# Mutating a minibinder against an HPF/RaiA family protein

A cysteine, the only one in the target sequence, lay on a strand within the binding site, in the company of histidines, valines and a leucine. Nearby helices supplied a lysine and an arginine. The target was an HPF/RaiA family ribosome-associated protein from Gammaproteobacteria, possibly a single domain of it, and the binder was a helical minibinder of 84 residues.

Target sequence: MHIEINAADGVERSAALDDHIRERLERVERHHGNRLTQIIVHLKDTNARKGGVDKLCGMEARPTGLDPISVHAVDTDIYLAVRDASEKLDRAIEHRLGRQAAGQ

Starting binder: QRRRRRRRRYNRREARRLIRELRREYGGFVDELEDYVDDFFARNGDGDDDDDDDIDDAAQDQLDNIIEFELDIFEDYRRRRRRQ

The two are predicted to dock like this:
């Protein structure tokens, strides 16, 4: 499974952030990795000067033979946004694949 | 220009229309955005009625930002799909 990380202006990439992203996606890979070709992570800071929740993390998964899945999370802390998005991604993949497996 | 879209405020009717349009091109890719939008308006009201429009400005800004964020993701996917 290939992981691509795209950070827009306003989000500083670091080795620590990259490691956190990869760690969170290890759980997704354990649960669903044989059904995914790629995950693309999208990071953005919408407006840090306003205060409040302004860090966006989007995660796009490419399941073999299915439409892509896109989830998102927002938080004041980019690390929490990544964590939450990865958890949403895991559930969204399970739901999409569960419906297909049922064949009904 | 295109960058001027920051002033888009999506009420429930507009957001659902956009999702219908997106689904025609992107199929199931929009499922999770649709779920988010439906949940947002279920919690916050429709955003287009007259009774003090109960949606908080910060919540509305977040909704608008998320929709625009996802639109960029869908457009990037469309460009890659055409190039592939």
């Amino acid at each position: 499974m290939h992981i691509e990380i795209n950070a827009a202006d306003g989000v500083e990439r670091s080795a620590a952030l990259d490691d956190h992203i990869r760690e969170r996606l290890e759980r997704v890979e354990r649960h669903h990795g044989n059904r995914l070709t790629q995950i693309i992570v999208h990071l953005k800071d919408t407006n840090a000067r306003k205060g409040g929740v302004d860090k966006l993390c989007g995660m796009e998964a490419r399941p073999t033979g299915l439409d892509p899945i896109s989830v998102h999370a927002v938080d004041t802390d980019i690390y929490l946004a990544v964590r939450d998005a990865s958890e949403k991604l895991d559930r969204a993949i399970e739901h999409r694949l569960g419906r297909q497996a049922a064949g009904q | 220009q295109r960058r001027r879209r920051r002033r888009r405020r999506y009420n429930r009717r507009e957001a659902r229309r956009l999702i219908r349009e997106l689904r025609r091109e992107y199929g199931g890719f929009v499922d999770e955005l649709e779920d988010y939008v439906d949940d947002f308006f279920a919690r916050n009201g429709d955003g287009d009625d007259d009774d003090d429009d109960d949606i908080d400005d910060a919540a509305q800004d977040q909704l608008d930002n998320i929709i625009e964020f996802e639109l960029d993701i869908f457009e990037d996917y469309r460009r890659r799909r055409r190039r592939q």

All structures and outcomes described here were predicted by computation, and none was checked by experiment.

The starting binder used two helices. On helix 2, Phe29 lay against the target's Glu60, Pro68, Ile69 and Ser70, while Asp31 and Glu32 formed salt bridges with the target's Arg96. On helix 3, Phe69 covered the target's Cys57 and its neighbors His42, Lys44, Leu56 and Gly58. Each trial was made from, and compared with, the best design so far, called the baseline. Mutations always refer to the binder.

## Trial 1: Glu32Pro and Arg80Met

Glu32Pro with Arg80Met ranked far lower than the starting design. Glu32 had packed against the target's Ile69, Val71 and Ala92 besides pairing with Arg96, whereas proline touched only Ser70 and Val71. Met80 rested on the target's Arg62 but gave up a salt bridge to Glu4. The backbone of binder Gly28 also lost its hydrogen bonds to the target's Asp67 and Arg96. Proline lacks a backbone NH and may have distorted helix 2, though the two mutations could not be judged separately.

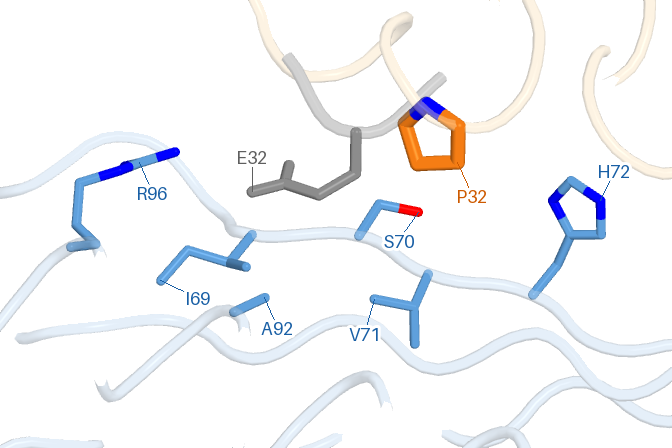
Glu32Pro is shown near the target's Ser70, Val71 and Arg96, with the old side chain gray, the new one orange and target residues blue. Only one of the repeated predictions is pictured each time, with dashes for its possible hydrogen bonds; the description keeps to bonds found in a majority of the models.

## Trial 2: Glu32Val

On its own, Glu32Val was predicted to impair binding. Valine met only the target's Ser70, losing the glutamate's packing and salt bridge, and binder Gly28 no longer bonded to Arg96. A small hydrocarbon seemed a poor substitute for a carboxylate beside this basic part of the target.

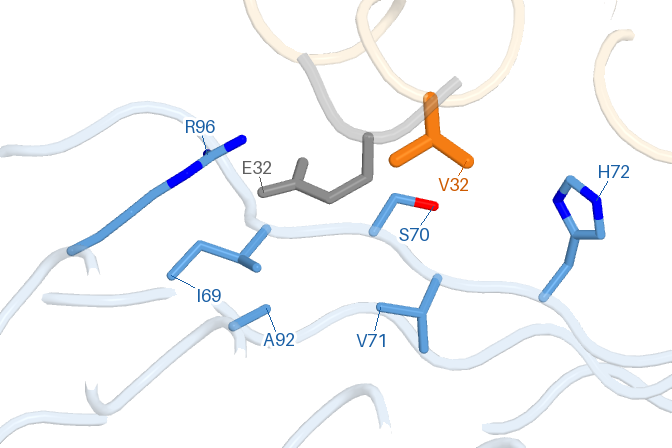
Glu32Val is shown with the target's Ile69, Ser70, Val71, Ala92 and Arg96.

## Trial 3: Phe29Asp

Phe29Asp was predicted to be severely damaging. Asp29 made backbone hydrogen bonds with the target's Pro68 and Ser70 and a salt bridge with Arg96, but the ring's packing was gone. Binder Gly28 and Asp31 also lost their bonds to the target. New contacts from binder Tyr26 to Glu60 did not compensate, suggesting that nonpolar coverage mattered more here than added polar bonds.

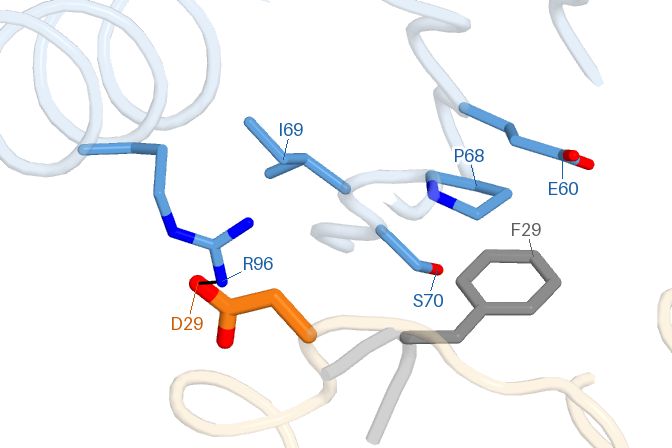
Phe29Asp is shown among the target's Glu60, Pro68, Ser70 and Arg96.

## Trial 4: Phe29Lys and Glu32Tyr

Combining Phe29Lys with Glu32Tyr gave a design that ranked much lower. The binder could not be placed reliably, so the new contacts were unknown. The pair exchanged a nonpolar ring for a positive charge and removed an acid near the target's Arg96, and either change could have been responsible.

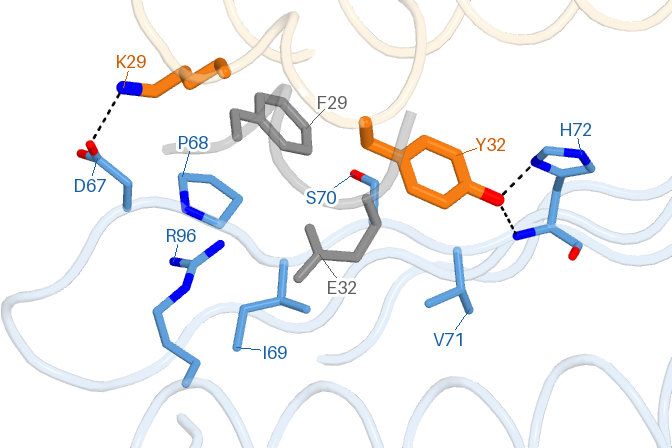
Phe29Lys and Glu32Tyr are shown with target residues Asp67 to His72 and Arg96.

## Trial 5: Phe29Tyr and Arg80Gln

Phe29Tyr and Arg80Gln together were predicted to be deleterious. Tyrosine kept the phenylalanine's packing and added a hydrogen bond to the target's Glu60. Gln80 hydrogen-bonded to the target's Arg62, replacing an arginine that had sat near that like charge and paired with Glu4. Binder Asp31, however, lost its salt bridge to Arg96. With gains and losses mixed, the contacts gave no clear explanation.

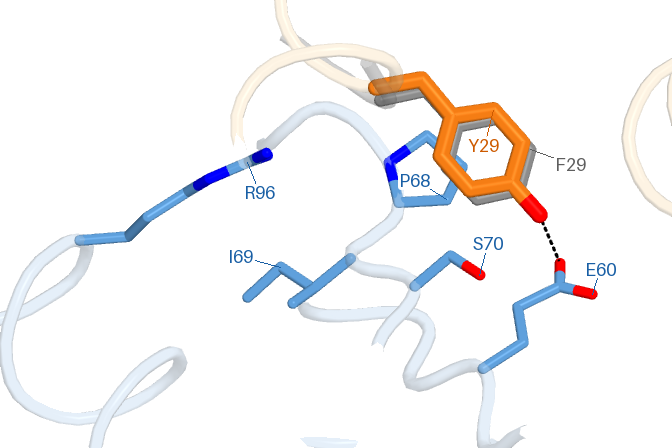
Phe29Tyr is shown beside the target's Glu60, Pro68, Ile69 and Ser70.

## Trial 6: Phe29Gln and Asn65Pro

The design carrying Phe29Gln and Asn65Pro ranked lower. Glutamine hydrogen-bonded to the target's Ser70 but packed only against Pro68. Pro65 still touched the target's Thr46, as asparagine had, while binder Glu70 lost its bond to Ser70. Reduced packing at position 29 and a proline within helix 3 were both plausible costs.

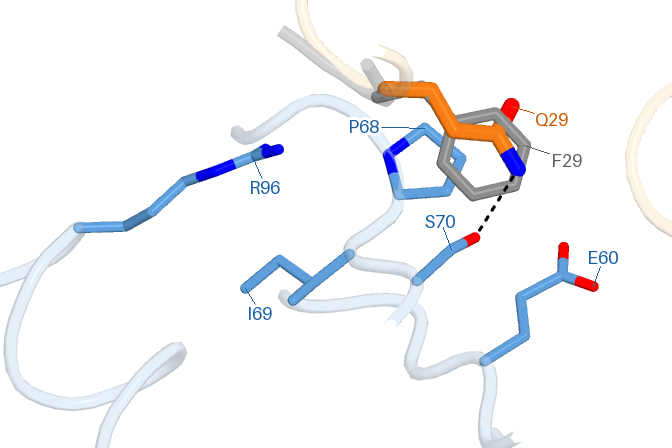
Phe29Gln is shown with the target's Glu60, Pro68, Ile69 and Ser70.

## Trial 7: Tyr26His and Gln62Thr

Tyr26His paired with Gln62Thr was predicted to impair binding. Tyr26, in helix 1, had only grazed the target's Asp67, and histidine made no lasting contact. Thr62, in helix 3, kept the packing on the target's Val74 and gained a hydrogen bond to the Val53 backbone. The cost may have arisen in helix 2, where binder Gly28 lost its bond to Asp67 and Glu32 switched from the target's Arg96 to Lys88.

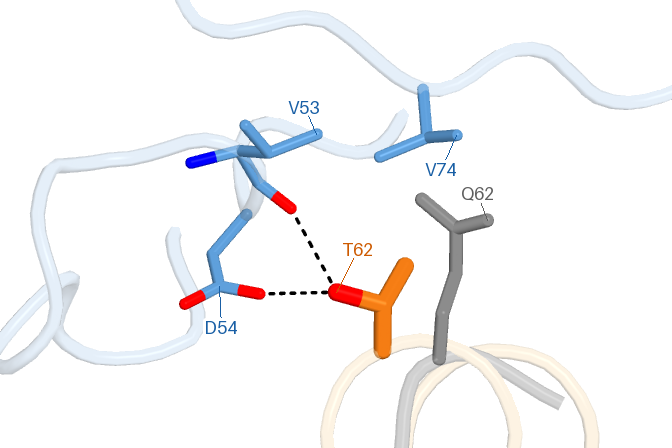
Gln62Thr is shown near the target's Val53, Asp54 and Val74.

## Trial 8: Phe29Asn

The single mutation Phe29Asn ranked far lower. Asparagine merely brushed the target's Pro68, Ile69 and Ser70, and the links from binder Gly28 to Asp67 and from Asp31 to Arg96 disappeared. Since asparagine is uncharged, the similar result with aspartate probably reflected more than charge: both were short and polar.

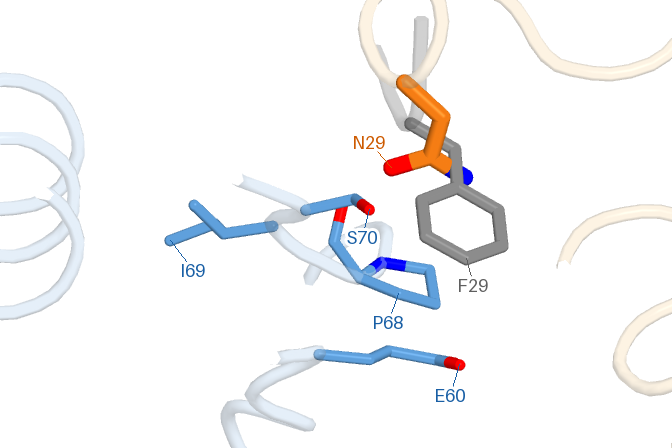
Phe29Asn is shown facing the target's Glu60, Pro68, Ile69 and Ser70.

## Trial 9: Phe29Glu and Asp31Ser

Phe29Glu with Asp31Ser was predicted to be strongly deleterious. Glu29 paired with the target's Arg96, the former partner of Asp31, while Ser31 found no stable contact. Both backbone bonds of binder Gly28 were lost. In effect, one salt bridge replaced another and the ring's packing was forfeited, although the serine may have shared the blame.

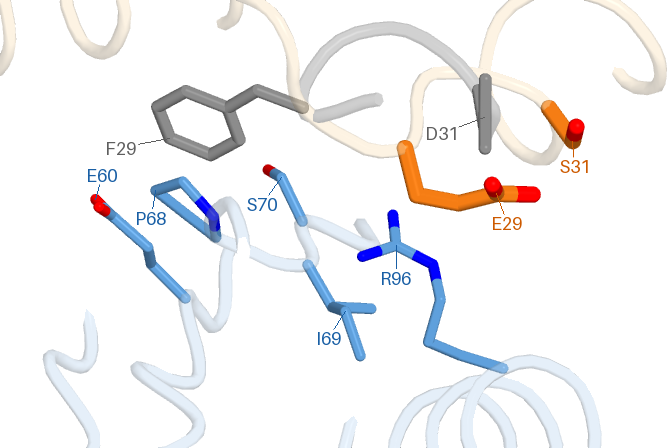
Phe29Glu and Asp31Ser are shown with the target's Glu60, Pro68, Ser70 and Arg96.

## Trial 10: Glu32Arg and Tyr36Arg

Introducing Glu32Arg and Tyr36Arg was predicted to impair binding greatly. No dependable arrangement of the complex emerged. Glu32 had paired with the target's Arg96 and Tyr36 had rested on His72, so charge repulsion and the loss of an aromatic contact were reasonable, but unconfirmed, explanations.

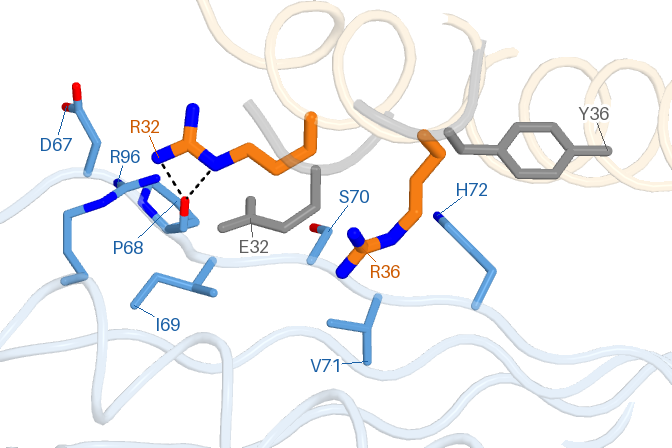
Glu32Arg and Tyr36Arg are shown near the target's Val71, His72 and Arg96.

## Trial 11: Glu32Asp and Glu70Gln

Glu32Asp together with Glu70Gln ranked higher, and both were carried into a new baseline. The shorter acid left the target's Arg96, packed against Ser70 and Val71, and hydrogen-bonded to His72. Binder Glu70 had bonded to the target's Ser70 and His72, which Gln70 touched only lightly. His72 thus changed partners from helix 3 to helix 2. Having one carboxylate there instead of two may have helped, but neither mutation was tested alone.

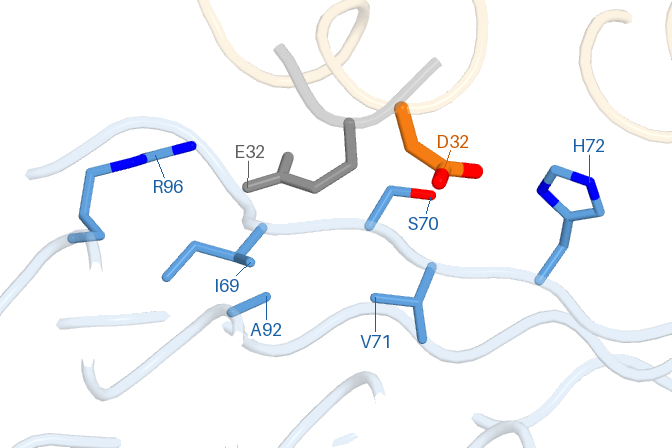
Glu32Asp is shown with the target's Ser70, Val71, His72 and Arg96.

## Trial 12: Asp32Leu and Ile66Phe

Against this baseline, Asp32Leu with Ile66Phe was predicted to be highly damaging. The binder's position became too uncertain to assign contacts. Leucine could not reproduce the aspartate's side-chain hydrogen bond to the target's His72, and phenylalanine may have been too bulky where Ile66 had fitted against His72 and Val74.

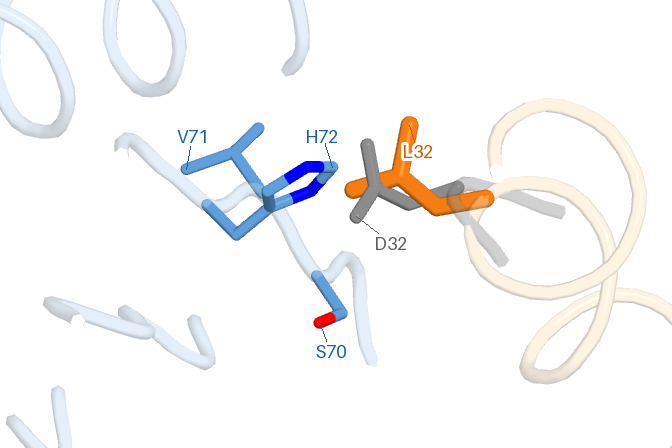
Asp32Leu is shown beside the target's Ser70, Val71 and His72.

## Trial 13: Phe29Met

Phe29Met was predicted to be beneficial, and the mutant became the baseline. Methionine packed against the same target residues as the ring it replaced: Glu60, Pro68 and Ser70. Binder Asp32 gained a salt bridge to the target's Lys88, although it left Ser70 and binder Gly28 lost its bond to Asp67. A flexible, nonpolar side chain perhaps preserved the coverage while letting helix 2 settle more favorably.

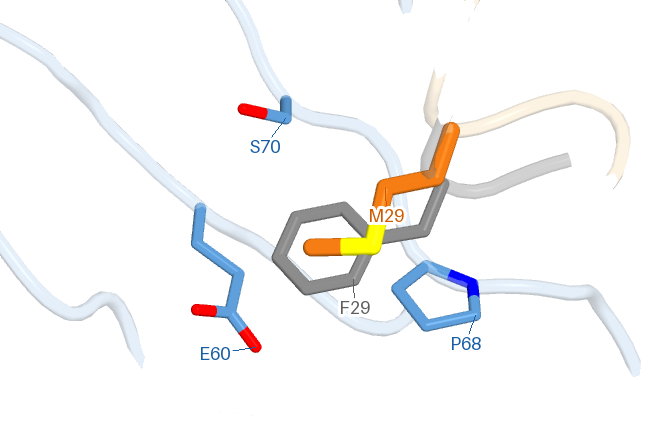
Phe29Met is shown against the target's Glu60, Pro68 and Ser70.

## Trial 14: Ile66Leu and Tyr77Leu

The combination of Ile66Leu and Tyr77Leu ranked far below the baseline. Leu66 retained the target's His72 but not Val74, and Leu77 left Pro68, coming only marginally near Glu60. Binder Arg80, which by then paired with the target's Glu60, moved to Glu4, and Gly28 lost its bond to Arg96. Lost packing at either mutated position could have contributed.

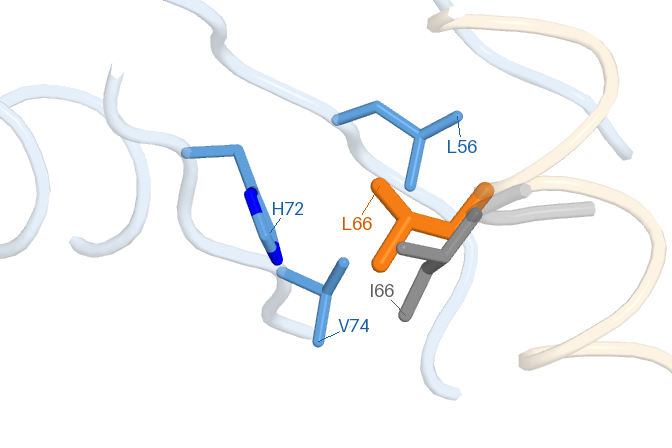
Ile66Leu is shown with the target's Leu56, His72 and Val74.

## Trial 15: Asp61Ala and Leu71Ile

Asp61Ala and Leu71Ile were together predicted to be neutral, and the baseline was kept. Neither helix 3 position engaged the target consistently before or after mutation, which probably explained the lack of effect.

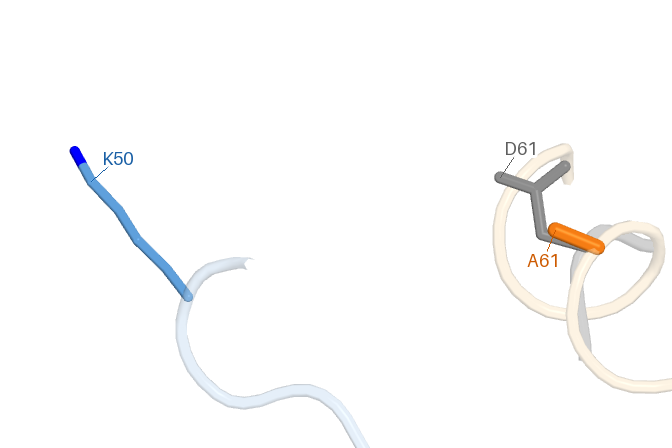
Asp61Ala is shown with the target's Lys50.

## Trial 16: Gln70Phe and Tyr77Leu

Gln70Phe with Tyr77Leu ranked much lower. Phe70 packed against the target's His72, which glutamine had only skimmed, but Leu77 had no steady partner. Again, binder Arg80 parted from the target's Glu60 and Gly28 from Arg96. These losses, shared with trial 14, cast suspicion on Tyr77Leu, although it was never isolated.

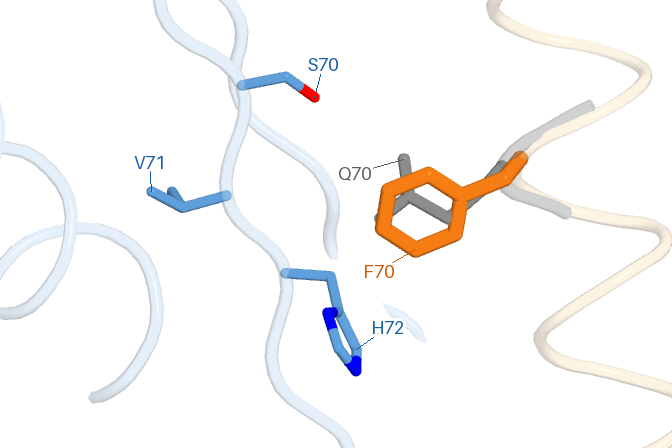
Gln70Phe is shown near the target's Ser70, Val71 and His72.

## Trial 17: Asp32Glu and Ile66Val

Asp32Glu with Ile66Val was predicted to be tolerated, ranking about level with the baseline, which stayed unchanged. Glutamate kept the aspartate's hydrogen bonds to the side chain and backbone of the target's His72, and its salt bridge to Lys88. Val66 lost the target's Val74, but binder Gln62 picked up that contact. Either acid therefore appeared workable at position 32 in this setting.

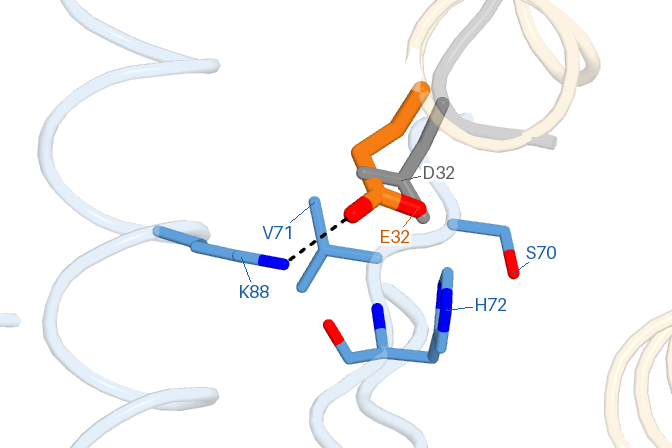
Asp32Glu is shown with the target's Ser70, Val71, His72 and Lys88.

## The resulting design

The best design came from trial 13 and carried Phe29Met, Glu32Asp and Glu70Gln. It ranked far higher than the starting binder, and its interface was predicted with confidence.

Final binder: QRRRRRRRRYNRREARRLIRELRREYGGMVDDLEDYVDDFFARNGDGDDDDDDDIDDAAQDQLDNIIEFQLDIFEDYRRRRRRQ

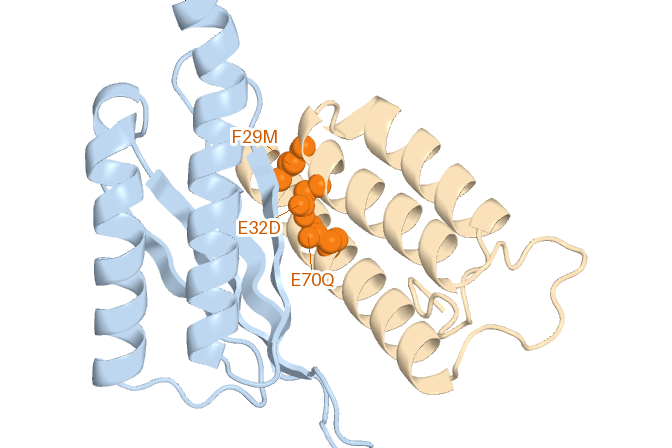
The final complex is shown with the target in pale blue, the binder in pale orange and the side chains that differ from the start as orange spheres.

## What this target wants from a binder

On helix 2, the predictions favored a sizable nonpolar side chain at position 29, over the target's Glu60, Pro68 and Ser70, with methionine ahead of phenylalanine. At position 32 they favored an acid able to reach the target's His72 and Lys88. Alongside these, the Gly28 backbone and Asp31 held the target's Arg96, and Tyr36 rested on His72.

On helix 3, the favored design kept a β-branched hydrophobic residue at position 66, against the target's His72 and Val74, and tyrosine at 77, against Pro68. It had glutamine at 70, whose individual contribution remained unresolved, and Arg80 paired with the target's Glu60. Binder Phe69, over the Cys57 patch, and Ile73, on His42, supplied further packing but were never varied.

The predictions disfavored polar or charged residues at position 29 and non-acidic residues at 32. Designs with leucine at 77 or a helical proline also ranked lower, though these changes always came with another mutation. Across the site, extra hydrogen bonds and salt bridges were not predicted to make up for lost nonpolar packing at position 29.